Biochemist: The target is adenylyl-sulfate kinase from an unclassified Paenibacillus, and the binder is a 64-residue minibinder. Every structure and every verdict on binding here is computed, not measured at the bench.
Target sequence: MKERNERHIEWHASGITREDREHLNGHQSCILWLTGLSGSGKSTVAAAIEKELFKQRSRAYILDGDNLRHGINGDLGFGPEERSENIRRIGEIAKLLADAGIITIVAAISPYRQDRDKVRASCTPGDFIEVYVQCTMRECERRDPKGLYKKTRTGEIKYFTGISAPYEPRLQAELVLKTDERTVADSVSEVIAFIQRRQLINSSPEEGMDT
Starting binder, our first baseline: DSDARIREFFRLLVRAARRDDDDDDDARRARADQERLAATMDPEERSAAWRLQDDFLFLRELRR

Folding the sequences together gives this model.
């Protein structure tokens, strides 16, 4: 009430609904939120999922945390609040894309479960699908695709690698992709099967009939 | 040297994270030093620092 009287910031509803856009596209939308270590294969899996969805004529788009730091999140530093703000902004963009009928694929380390849970809570129930891209620290270090861990090989690496093996009792991920054990193709197949079971996409580009 | 900046950033990260529940001043000083150091980095160095910090924090969160 008071805010309306003193401010001119109002939500403007679109005449074209999300349901209309999903009907136009021939599939529903969602947010696939890929979380995991930098060497876990998040970006590789994200790209492969997008490619597969494209082949199936589904409209998908990747929000890459690194890419966003070059643009819309380029102003954010390294403080605790700024780390949370980075995730909040990605979540807001993802929600807009999903409202536009797009299957949105987020690839972001997103270390804090609280930050991911806030995004999930702000979404329409069922839209947010958390995908944990699991890879042991040892395997991520071995892969080291951008030489990141090599740069830290002095005495501090002992501390980093001496952290206990991951313990995951608090994960609320809908999917866990064990990329240290499975191929990219297997991981993609698992994600596609999941969203097909949720009836978000069809098993064929036609009328939604399974083949 | 790029590698040296990333290594120093990591040392500061570990110091800041280990002191979160101890006191305000040491952690704040380490975080301020991280920001100061990051200001000297080019975009690729900052991206590497960001990933390193997020990975460290991710591993900590997995243990909680």
The first candidate combines I6->E on helix 1 with E44->L and Q53->V on helix 3. How does it do?

Structural biologist: It is predicted to weaken binding, so the baseline stays. E6 gains a salt bridge with the target's K151, and position 44 touches nothing steadily before or after. Q53, however, hydrogen-bonds to the backbone of F78, and V53 keeps only packing on R83. Valine's side chain cannot hydrogen-bond, which may contribute, though binder residues F9 and E35 also lose contacts with F78 and the swaps aren't separated.

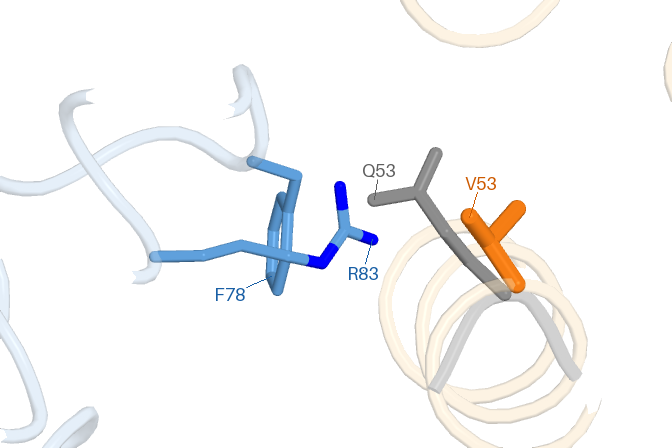
Close-up of Q53->V beside target residues F78 and R83, with the old side chain gray, the new one orange and the target blue. These views use one predicted model apiece and draw its polar contacts as dashes; the text follows the consensus of the predictions, so the two can differ.

Biochemist: Next is a single swap on helix 1, F10->M.

Structural biologist: This one is predicted to strengthen binding, and M10 joins the baseline. F10 packs on T152, E156 and F160 of the target; M10 packs on I157 instead. Perhaps the slimmer, unbranched side chain lets the helix settle better, since R51, L52 and L59 on helix 3 each pick up a new neighbor. The contacts at position 10 alone wouldn't explain the gain.

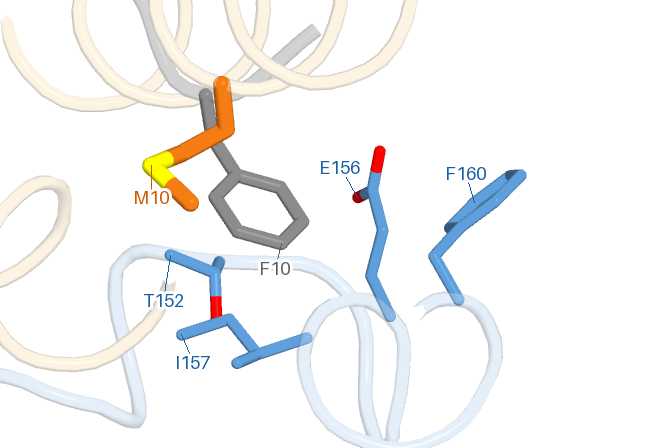
Close-up of F10->M with target residues T152, E156, I157 and F160.

Biochemist: What about P43->R, near the start of helix 3?

Structural biologist: Harmless, by prediction: binding comes out about level, and the baseline keeps P43. The proline has no steady contact, whereas R43 packs on the target's H70. One added contact at the edge of the interface probably counts for little.

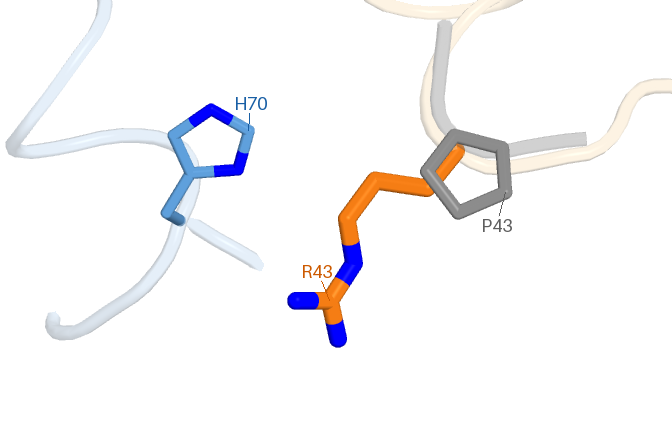
Close-up of P43->R with target residue H70.

Biochemist: And D54->E, which keeps the charge but lengthens the side chain on helix 3?

Structural biologist: Also predicted to make almost no difference, so D54 stays. D54 forms a salt bridge with the target's R83 and packs on I109 and P111. E54 keeps the packing but loses the salt bridge, which suggests that this ion pair adds little by itself.

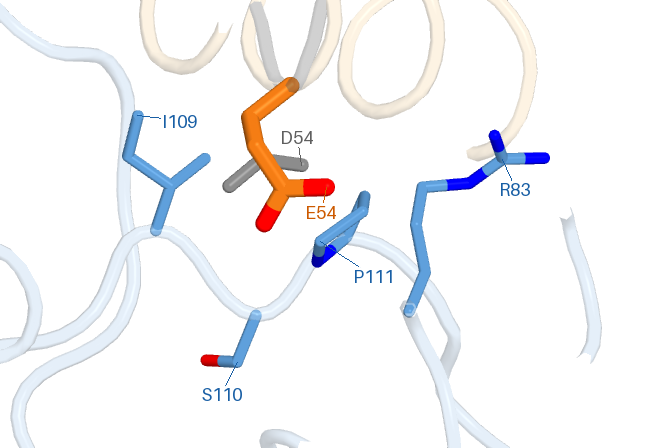
Close-up of D54->E with target residues R83, I109, S110 and P111.

Biochemist: Now four together: F9->H on helix 1, with R51->E, E61->I and R63->L on helix 3.

Structural biologist: The combination is predicted to be harmful, and the baseline is unchanged. Yet the contacts look respectable. H9 still packs on F78, I61 on P111 and Y112, and L63 on F160 and I163. R51 pairs with D66 but sits near the like-charged K146; E51 reverses that, pairing with K146 and R69 while facing D66. Nothing here clearly explains the loss.

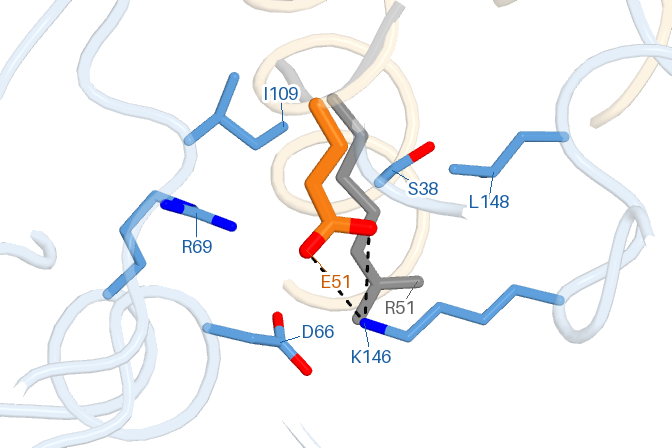
Close-up of R51->E with target residues S38, D66, R69, I109, K146 and L148.

Biochemist: R51->E comes back on helix 3, this time with D55->T and R63->A.

Structural biologist: In this company it is predicted to be helpful, and all three swaps enter the baseline. E51 has a salt bridge with K146 and a hydrogen bond to S38. T55 keeps D55's hydrogen bond to the backbone of S38 and packs on Y149 and F160. Position 63 makes only faint contact either way. Swapping a positive charge for a negative one beside K146 is a plausible contributor, but the trio isn't split.

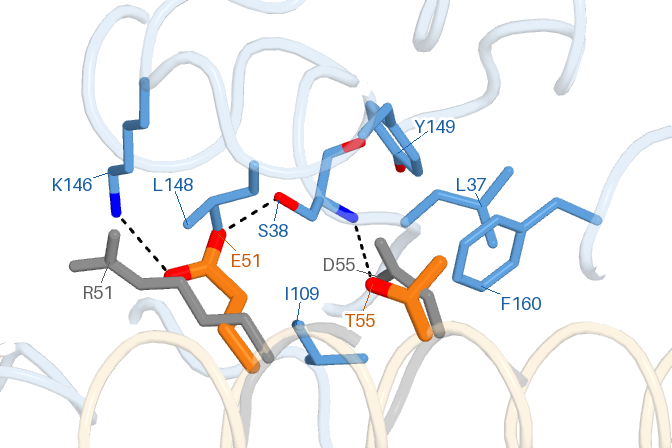
Close-up of R51->E/D55->T with target residues L37, S38, I109, K146, L148, Y149 and F160.

Biochemist: Then D3->Q/F9->M on helix 1 and L52->V on helix 3?

Structural biologist: Predicted to weaken binding; the baseline holds. Q3 still packs on K151 but loses D3's salt bridge, as an uncharged side chain must. M9 stays against F78, and V52, being smaller, keeps L148 and T152 but not F160. Any of these could matter.

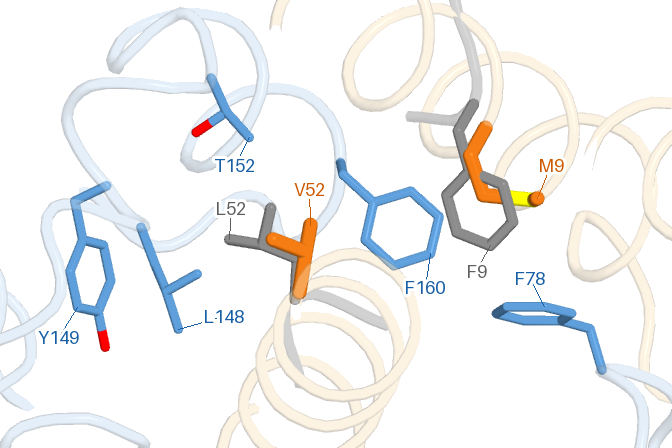
Close-up of L52->V/F9->M with target residues F78, L148, Y149, T152 and F160.

Biochemist: Another four: E35->Q on helix 2, and D54->S/L57->A/L62->S on helix 3.

Structural biologist: Harmful, according to the prediction, so none is kept. Q35 merely grazes F78 and G79, where E35 packs on F78 and hydrogen-bonds to the backbone of G79. S54 loses both R83 and P111, and S62 gives up L62's packing on P169. A57 still reaches P111 and Y112. The likely common thread is lost side-chain contact, with no single culprit identified.

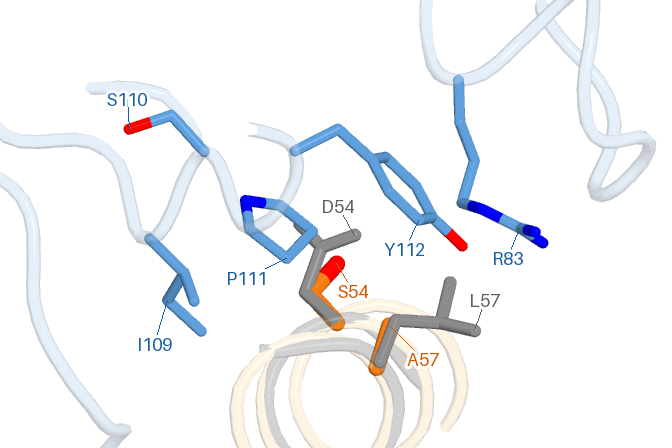
Close-up of D54->S/L57->A with target residues R83, I109, S110, P111 and Y112.

Biochemist: How about R11->Y on helix 1, with E51->R and L52->V on helix 3?

Structural biologist: A large predicted loss, and the baseline stands. The model no longer places this binder with confidence, so its new contacts can't be read. What is at stake is clearer: E51 pairs with K146, and R51 would put like charges together there. That may hurt, but L52->V and R11->Y came along too.

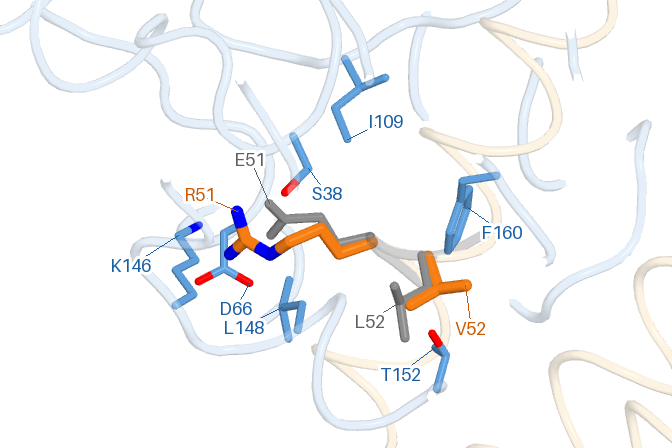
Close-up of E51->R/L52->V, laid onto the earlier design's pose, with target residues S38, D66, I109, K146, L148, T152 and F160.

Biochemist: Four on helix 3 now: L57->N, F58->E, L59->Y and L62->I.

Structural biologist: Binding is predicted to weaken severely, and again no reliable pose survives. The baseline doesn't move. F58 packs among T35, G36, L37, I109, P111 and Y132, while L59 packs on L37, M137, F160 and I163. A charged glutamate is a poor match for F58's largely nonpolar surroundings, probably a major part of the problem, though the four swaps were only tried together.

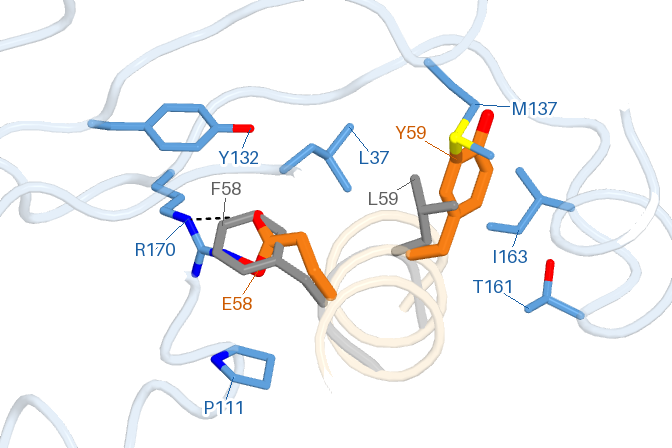
Close-up of F58->E/L59->Y with target residues L37, P111, Y132, M137, T161, I163 and R170.

Biochemist: Does D54->E behave differently on the updated baseline?

Structural biologist: No, it is again predicted to be harmless, and D54 remains. As before, the salt bridge with R83 goes while packing on I109 and P111 persists. Keeping that packing may be what makes the swap tolerable.

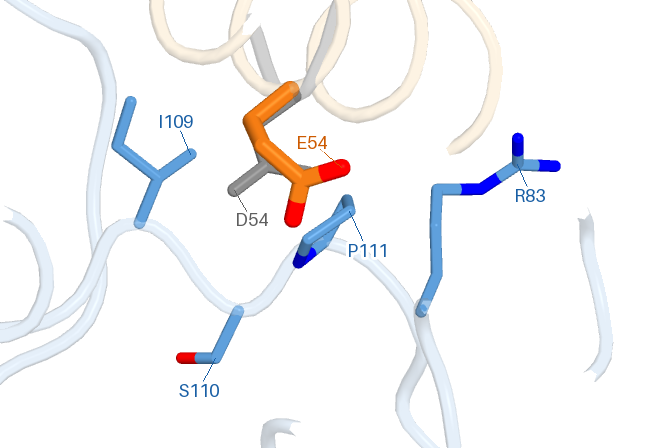
Close-up of D54->E on the newer baseline with target residues R83, I109, S110 and P111.

Biochemist: Next, V14->E on helix 1, D22->P in a loop, and P43->R/R60->K on helix 3.

Structural biologist: Together they are predicted to strengthen binding, and all four join the baseline. E14 still packs on Y159, R43 packs on H70, and K60 packs on I163, which R60 only brushes. P22 touches nothing on the target. The added contacts may help, but the gain can't be assigned to one swap; P43->R alone was neutral on an earlier baseline.

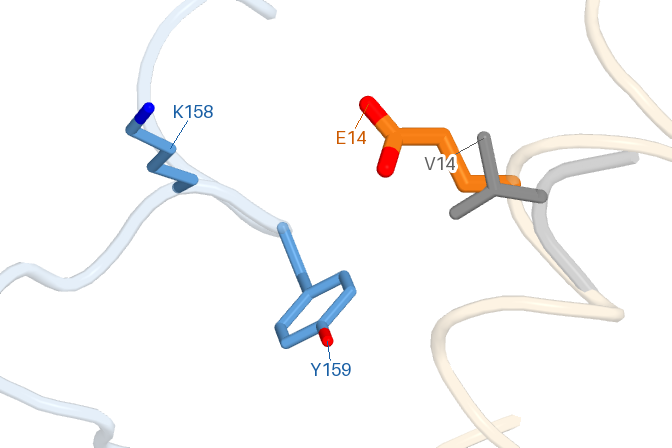
Close-up of V14->E with target residues K158 and Y159.

Biochemist: W50->R, alone on helix 3?

Structural biologist: Little change is predicted, so W50 stays. W50 packs on R69, L76, F78, R83 and N86. R50 keeps only R69 and F78, and sits near R69's like charge, but it hydrogen-bonds to the backbone of L76 and G77. Those new polar contacts perhaps offset the lost packing.

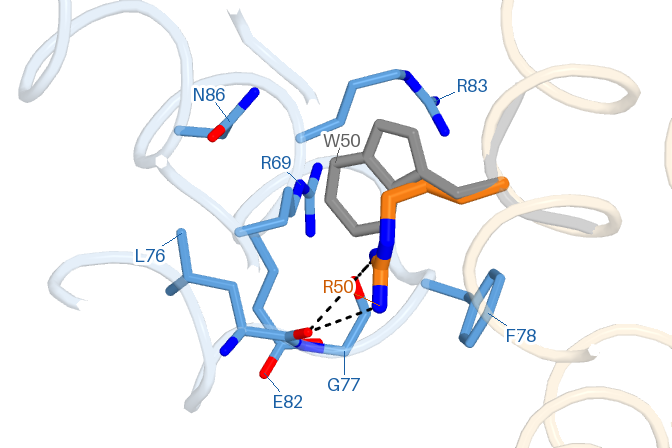
Close-up of W50->R with target residues R69, L76, G77, F78, E82, R83 and N86.

Biochemist: And E35->P on helix 2 with L57->P/K60->Q on helix 3?

Structural biologist: Strongly harmful, by prediction; the baseline is kept. P35 loses every steady contact, including E35's hydrogen bonds to the backbone of F78 and G79. P57 still packs on P111 and Y112, and Q60 shifts from I163 to F160. Proline fits poorly inside a helix, a likely factor at both sites, though the swaps aren't separated.

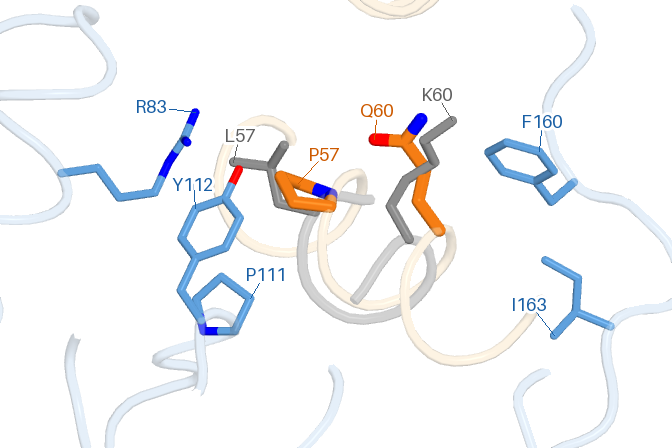
Close-up of L57->P/K60->Q with target residues R83, P111, Y112, F160 and I163.

Biochemist: What of R7->W on helix 1 with R46->V/D54->L on helix 3?

Structural biologist: Binding is predicted to weaken greatly, and the baseline stays put. R7 packs on T152 and T154; W7 packs on E156 instead, and the backbone hydrogen bond to Y159 at this position disappears. V46 makes only slight contact, like R46. L54 still packs on R83, I109 and P111 but cannot form a salt bridge. Trading charged side chains for greasy ones may be costly here, but which swap dominates is unknown.

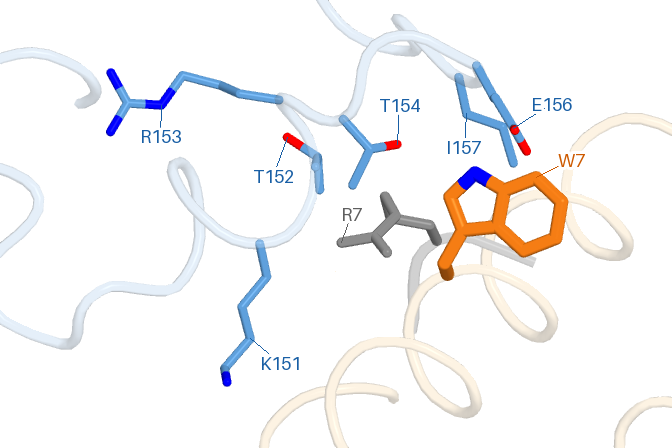
Close-up of R7->W with target residues K151, T152, R153, T154, E156 and I157.

Biochemist: So which sequence is the overall best?

Structural biologist: The current baseline, carrying F10->M, V14->E, D22->P, P43->R, R51->E, D55->T, R60->K and R63->A. It is predicted to bind far more strongly than the start.
Best design: DSDARIREFMRLLERAARRDDPDDDDARRARADQERLAATMDREERSAAWELQDTFLFLKELAR

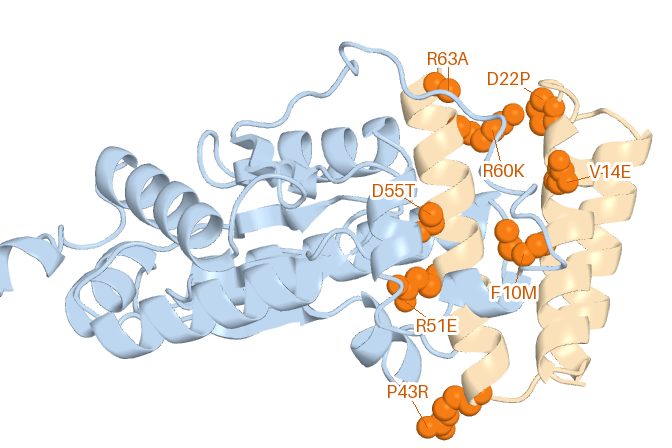
The whole complex, target pale blue and binder pale orange, with the side chains that differ from the start as orange spheres.

Biochemist: What does this target want from a binder?

Structural biologist: The predictions favor a nonpolar core on helix 3. F58 sits among L37, I109, P111 and Y132, L59 against L37, M137, F160 and I163, and L57 on P111 and Y112. Avoid polar or charged replacements there, and prolines within the helices, though those warnings come from grouped swaps.

Around F78, F9 and W50 supply aromatic packing, while E35 and Q53 hydrogen-bond to its backbone; keep those polar groups. W50 isn't strictly required, since arginine is tolerated.

Charge should complement the target: D3 suits K151, and E51 suits K146, although R51->E appeared in both a helpful and a harmful set. At 54, aspartate and glutamate serve equally well, so packing on I109 and P111 seems to matter more than the R83 salt bridge. At 10, methionine is favored over phenylalanine, the one gain here traced to a single swap.